# Minibinder variants against a Bacteroidales deaminase-reductase domain protein

The target was the bacterial bifunctional deaminase-reductase C-terminal domain-containing protein from Bacteroidales.

Target sequence: MPKIQAVTAMTLDGFLPDAADMSMRWVMNHRKGFAHWRERCDARILPHSILDLLCEKDGKGNTFTYLAEVSDSESLELLRGLSFYNLVDELIVYLLPISSGGGTSIQNILPTLQWRLHEATTFSNGICRLIYRNPRKM

Starting binder sequence: GPTKEEIKAEMRRLAAEAVAELGEKNPRHVARVRRVLEVVEVLVDKFTVDQGLRILADFGAMNRRVIAEAAAEQ

The predicted pose of the binder on its target:
Amino acid sequence: MPKIQAVTAMTLDGFLPDAADMSMRWVMNHRKGFAHWRERCDARILPHSILDLLCEKDGKGNTFTYLAEVSDSESLELLRGLSFYNLVDELIVYLLPISSGGGTSIQNILPTLQWRLHEATTFSNGICRLIYRNPRKM
Amino acid sequence: GPTKEEIKAEMRRLAAEAVAELGEKNPRHVARVRRVLEVVEVLVDKFTVDQGLRILADFGAMNRRVIAEAAAEQ
């Protein structure tokens, strides 16, 4: 079965960061941000392909990687769909040093489970990258 | 409310409708709809009725997109 990665940014208080925010621009554009995962995945997930992914047992090897990049309301709905079917194998979170006090909540979209921390990396700009693995897909 | 068997029956009806619209000139898309149908019928047994209705809605939306893809390829 292929691996499904979801990458998102999040404020300290659990919201999708504003696209105009300087830290969010770094995440979107810097080689250590979303581009790192974009360059390493084999394909991007589209909203209409979620049910196709459920069927994909024999078409691709265990080394094939799909990426869902979450940066706006549309891609957040993609994450909601993947979460409903428990399809996310790895969740990559760029935690920004911002408390926004409101906005679009990411917390309500993630599946209710205890994730296993695989890696935590800090950057000099105050961003922390966390890689969590889904224990129910191991 | 509906039973899981009623949800599955509706899934089969939606699949038949999509297959009829896609027709013989879209064999890959027909196979795609039929393969997904097999998977979602099994999933309904594993989920609650309310979740099964969500799966049904997702299946209907996928079928409409598959039909649109096929039309665009013409």

All structures and effects on binding reported here were computed, not measured.

## 1. L43F

With L43F, in helix 2, the binder was predicted to bind much more weakly than the starting design, which remained the baseline. Binder Leu43 had rested against target Tyr85, whereas the Phe43 variant could not be placed reliably on the target. Both side chains are hydrophobic, so the larger, rigid ring may simply have fitted poorly in the space beside Tyr85.

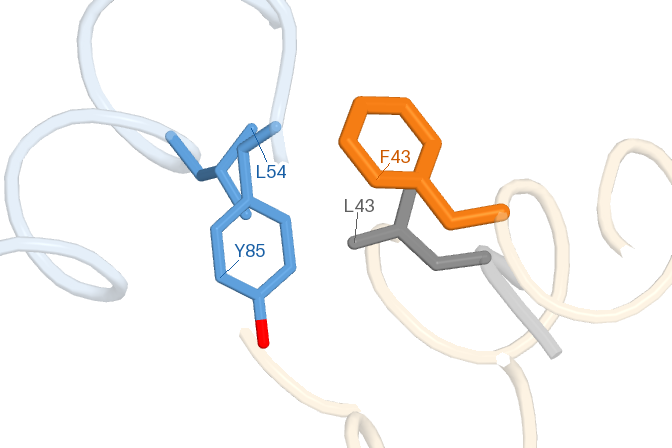
L43F near target Leu54 and Tyr85, with the old side chain in gray, the new one in orange and target residues in blue. These views use one predicted model apiece and draw its polar contacts as dashes; some don't hold up in repeat predictions, and the text doesn't count them.

## 2. F47R

The loop change F47R was predicted to make the design bind more tightly and was carried into the baseline. Binder Phe47 had lain against target Phe84. Arg47 kept that contact and added a hydrogen bond to the Phe84 backbone. Arginine combines a long aliphatic stem with hydrogen-bond donors at its tip, which probably let it serve both roles.

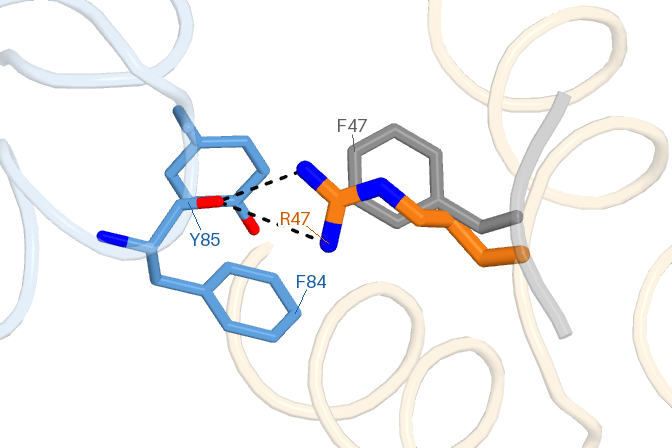
F47R beside target Phe84 and Tyr85.

## 3. R35L and Q51V

A variant combining R35L in helix 2 with Q51V in helix 3 was predicted to bind much more weakly, and neither change was kept. In the baseline, binder Arg35 only grazed target Cys55, while binder Gln51 lay against target Phe84. Replacing both polar residues with shorter hydrophobic ones left the binding arrangement uncertain, and the loss could not be assigned to either change alone.

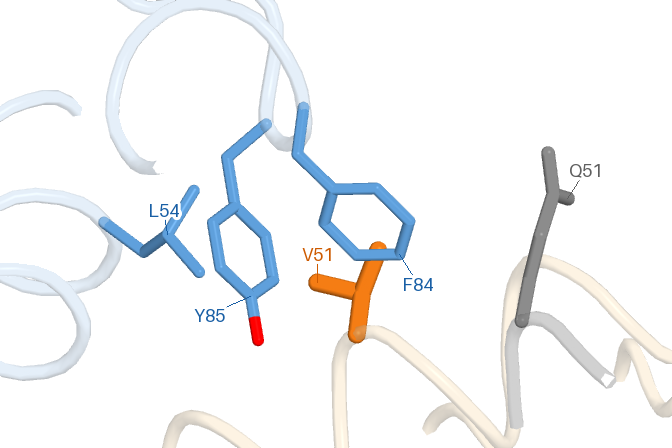
Q51V overlaid on the earlier design's pose, with target Leu54, Phe84 and Tyr85.

## 4. D58Y

D58Y, in helix 3, gave a design predicted to bind far more weakly, so the baseline stood. Binder Asp58 had formed a hydrogen bond with target Tyr85, and no dependable complex emerged with Tyr58. A short carboxylate is a good acceptor for a tyrosine hydroxyl, and a bulky aromatic side chain probably could not reproduce that geometry.

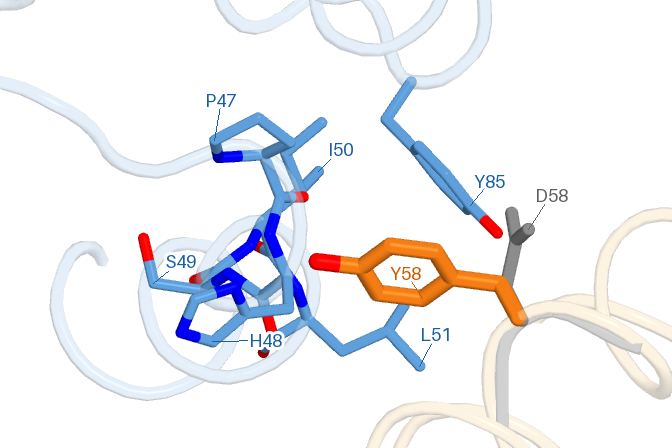
D58Y superimposed on the earlier design's pose, near target residues including His48, Leu51 and Tyr85.

## 5. N63L

Predicted binding was essentially unchanged by N63L in helix 3, and the change was not adopted. Neither Asn63 nor Leu63 of the binder made a persistent contact with the target, which probably explained the tolerance. Elsewhere, a contact between binder Val39 and target Leu54 disappeared without evident cost.

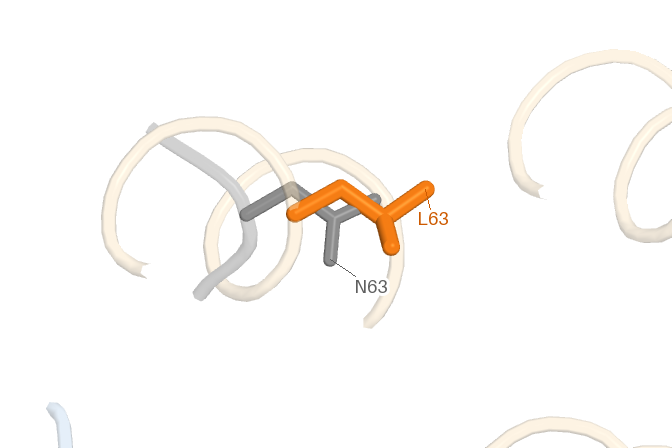
N63L, with no target residue near enough to be drawn.

## 6. D58W and F59M

Together, the helix 3 changes D58W and F59M were predicted to make the design bind much more weakly, and both were discarded. Binder Asp58 had supplied the hydrogen bond to target Tyr85, while binder Phe59 had only brushed target Leu51. The variant had no well-defined position on the target. Loss of the aspartate was a plausible cause, as in trial 4, although F59M could also have contributed.

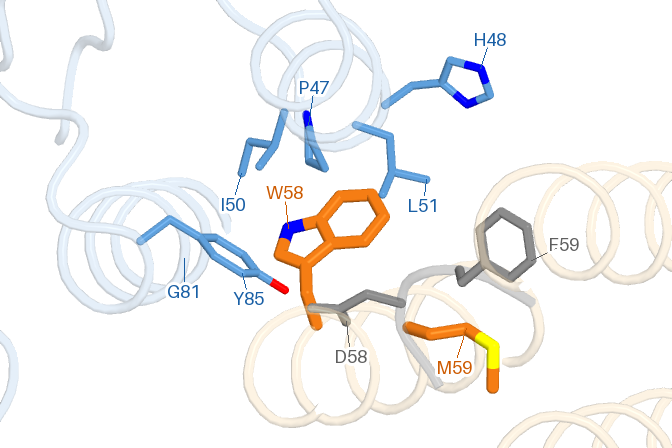
D58W and F59M among target residues including His48, Leu51 and Tyr85.

## 7. R54Q

The helix 3 variant R54Q was predicted to bind about as tightly as the baseline, which was retained. Binder Gln54 leaned against target Phe84, as Arg54 had, suggesting that this contact did not require a positive charge. Binder Val39 again lost its contact with target Leu54.

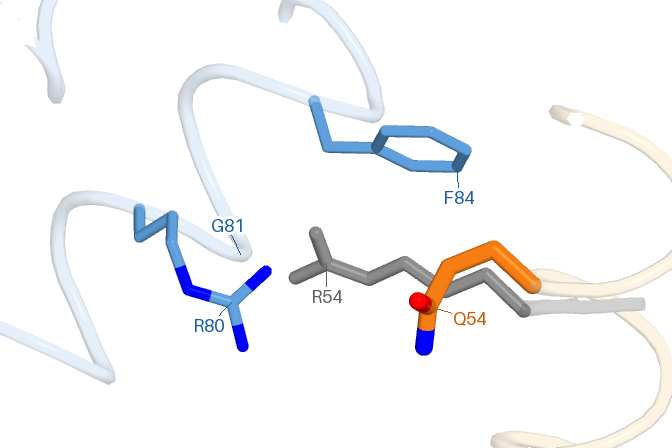
R54Q alongside target Arg80, Gly81 and Phe84.

## 8. R35W

With R35W in helix 2, the design was predicted to bind much more weakly, and Arg35 was kept. Binder Trp35 settled against target Cys55, which Arg35 had only skimmed, while binder Val39 parted from target Leu54. These contacts did not explain the large decline, since the same Val39 contact had been lost harmlessly in trials 5 and 7. Taken with trial 3, the result hinted that position 35 favored a flexible polar or charged side chain over a hydrophobic one.

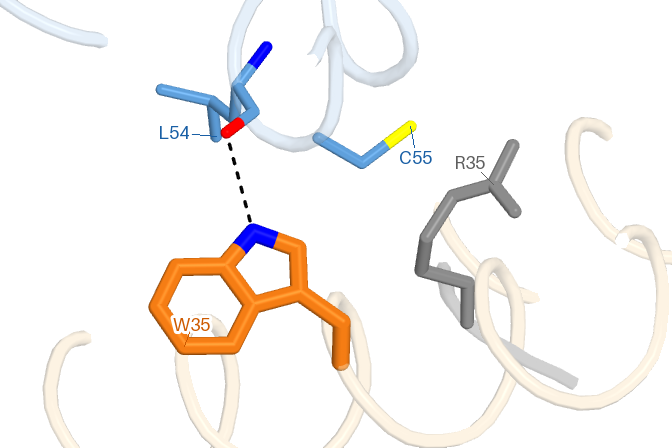
R35W next to target Leu54 and Cys55.

## 9. R32T

R32T, also in helix 2, produced a variant predicted to bind more weakly and was not carried forward. Binder Arg32 had formed a salt bridge with target Asp52, whereas Thr32 made only marginal contact with it. Threonine is short and neutral, so the decline probably reflected the loss of both reach and complementary charge.

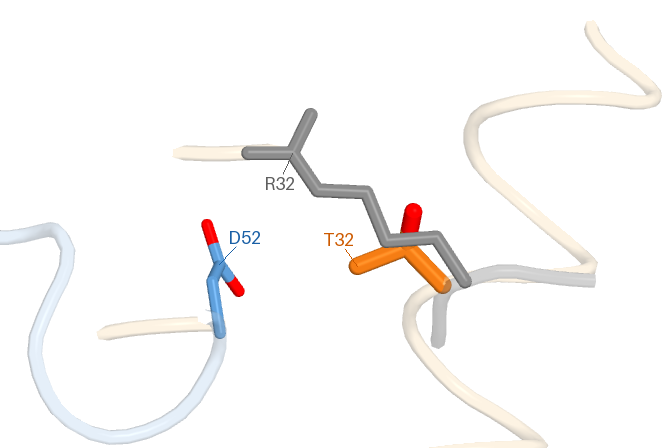
R32T with target Asp52.

## 10. D58L

The D58L variant was predicted to bind far more weakly, leaving the baseline in place. The change removed the binder carboxylate that had hydrogen-bonded to target Tyr85, and the complex could no longer be modelled with confidence. Leucine is much closer to aspartate in size than tyrosine or tryptophan is, so bulk alone was unlikely to explain the losses at this position. All three variants were consistent with a need for a compact hydrogen-bond acceptor.

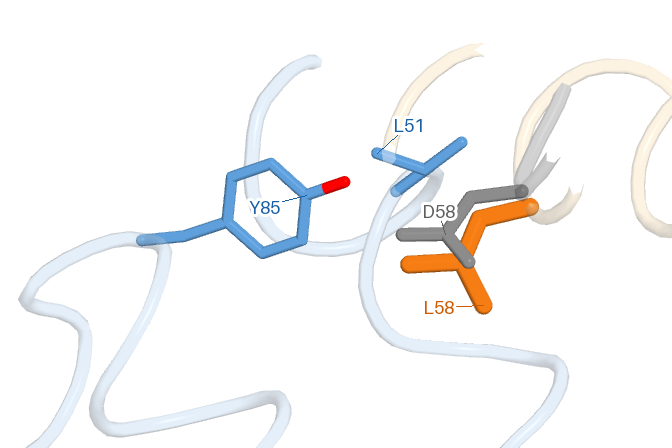
D58L near target Leu51 and Tyr85.

## 11. L43V and I55E

Pairing L43V in helix 2 with I55E in helix 3 gave a design predicted to bind much more weakly, and the pair was dropped. Binder Leu43 had contacted target Tyr85, and binder Ile55 had nestled against both Phe84 and Tyr85. The variant adopted no reliable binding mode. Valine may have left a gap, and glutamate may have brought a charge into a hydrophobic patch, but the trial did not separate these effects.

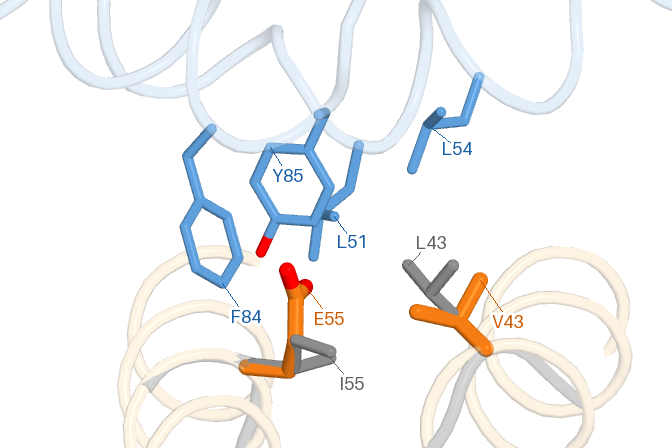
I55E and L43V laid over the earlier design's pose, with target Leu51, Leu54, Phe84 and Tyr85.

## 12. Q51D and R65H

With Q51D and R65H, both in helix 3, the design was predicted to bind more tightly and became the baseline. Binder Asp51 preserved the contact that Gln51 had made with target Phe84. Binder His65 lay against target His48, as Arg65 had, and also formed a hydrogen bond with it. An imidazole ring can donate or accept such a bond, offering one explanation for the gain, but neither change was tested alone.

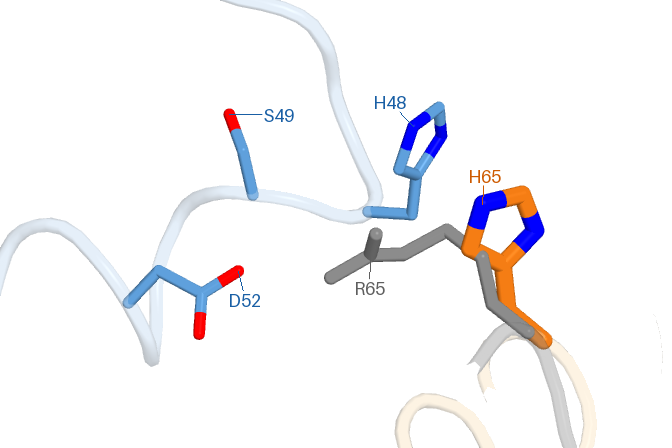
R65H beside target His48, Ser49 and Asp52.

## 13. R54W

The R54W variant was predicted to bind more weakly than the new baseline, so Arg54 stayed. Binder Trp54 maintained the contact with target Phe84 and also reached target Arg80, while binder Phe59 gained a contact with target Leu51. The added contacts did not account for the outcome. Since glutamine had been tolerated, the position may have been better suited to a flexible polar side chain than to a large ring.

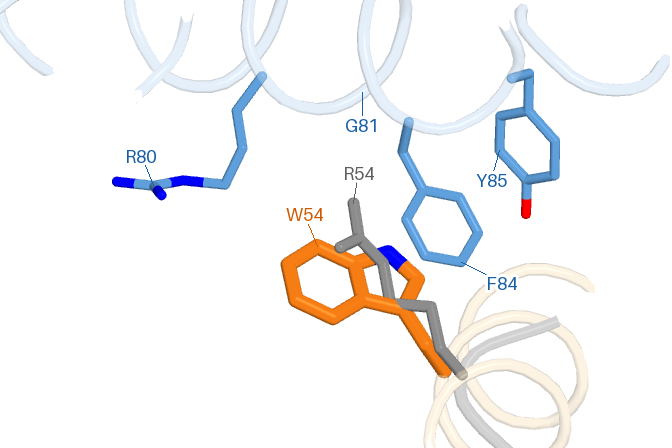
R54W with target Arg80, Gly81, Phe84 and Tyr85.

## 14. M62Y

M62Y, in helix 3, yielded a design predicted to bind more tightly, which replaced the baseline. Binder Met62 had rested on target Leu51. Tyr62 retained that contact, extended to target Asp52 and formed a hydrogen bond with it. Tyrosine appeared to suit this mixed surface, presenting a ring to the leucine and a hydroxyl to the neighboring aspartate.

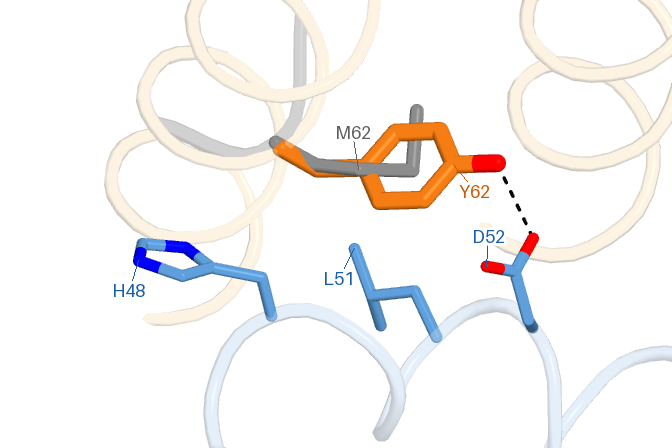
M62Y near target His48, Leu51 and Asp52.

## 15. R47Y and Y62Q

When R47Y in the loop accompanied Y62Q in helix 3, the design was predicted to bind more weakly, and neither change was retained. Binder Tyr47 reproduced both interactions of Arg47 with target Phe84, including the backbone hydrogen bond. Binder Gln62 still touched target Leu51 and hydrogen-bonded to target Asp52, but no longer packed closely against the aspartate. Binder Val40 gained a contact with Leu51. The missing ring at position 62 may have mattered, although a cost from R47Y could not be excluded.

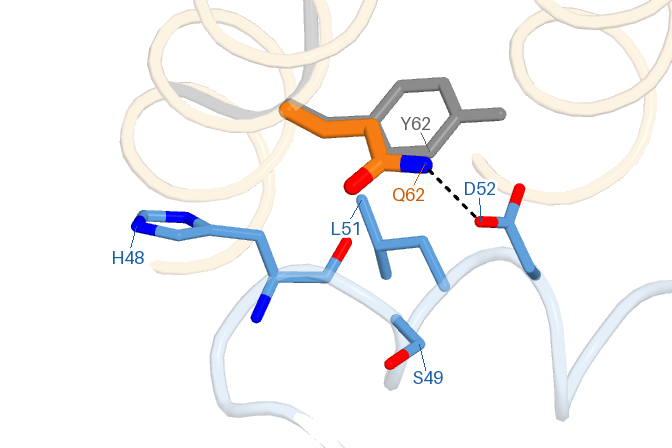
Y62Q with target His48, Ser49, Leu51 and Asp52.

## 16. D51F and H65I

A design carrying D51F and H65I in helix 3 was predicted to bind more weakly, and the baseline was unchanged. Binder Phe51 contacted target Phe84 and binder Ile65 contacted target His48, as their predecessors had. The His65 hydrogen bond from trial 12 was already absent from this baseline. Binder Arg47, however, lost its packing against Phe84. The new phenylalanine may have competed for that surface, but the contribution of each change remained unresolved.

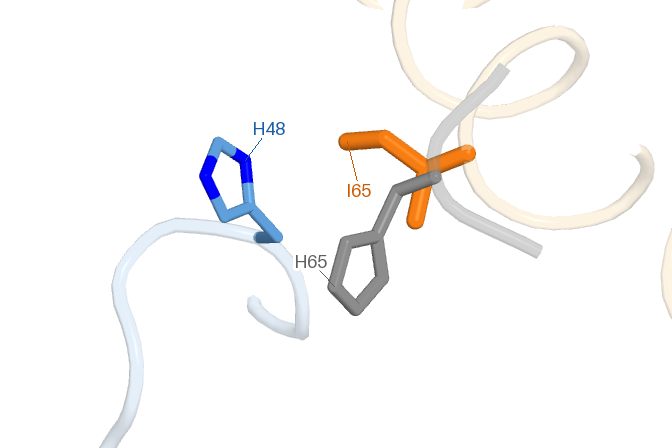
H65I next to target His48.

## Final design

The best design overall came from trial 14 and carried F47R, Q51D, M62Y and R65H. It was predicted to bind much more tightly than the starting design, and its interface was modelled with confidence.

Final binder sequence: GPTKEEIKAEMRRLAAEAVAELGEKNPRHVARVRRVLEVVEVLVDKRTVDDGLRILADFGAYNRHVIAEAAAEQ

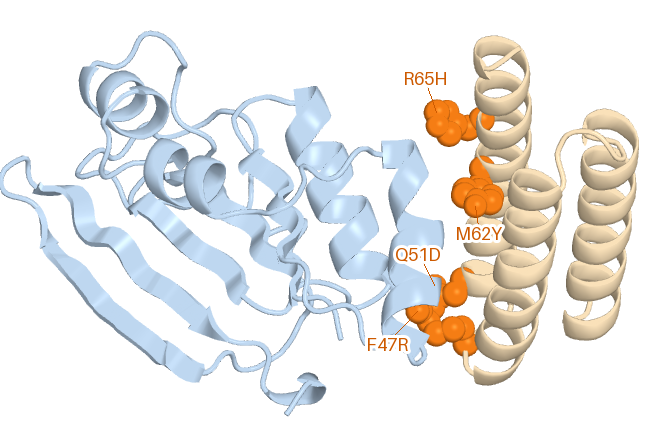
The whole final complex, with the target in pale blue, the binder in pale orange and side chains that differ from the start as orange spheres.

## What the predictions favored

Around target Phe84 and Tyr85, the predictions favored aliphatic packing supported by hydrogen bonds. Binder Leu43 and Ile55 supplied the packing, the compact acceptor Asp58 bonded to Tyr85, and the long donor Arg47 reached the Phe84 backbone. Polar side chains served at binder positions 51 and 54, also beside Phe84.

Along the target helix bearing His48, Leu51 and Asp52, the favored binder residues were the long, positive Arg32 for the salt bridge to Asp52, and Tyr62 for combined packing and hydrogen bonding. Binder His65, favored together with Asp51, met His48. Binder Arg35, Val36 and Val39 together covered target Leu51, Leu54 and Cys55.

The predictions argued against replacing binder Asp58 with a hydrophobic or aromatic residue, giving up the Arg32 salt bridge, or placing large rings at positions 35, 43 and 54. A charge at position 55 and hydrophobic residues at position 51 were also disfavored, though only within paired changes. Extra contact alone did not ensure tighter predicted binding: each improved variant kept the packing at its changed positions and added a hydrogen bond.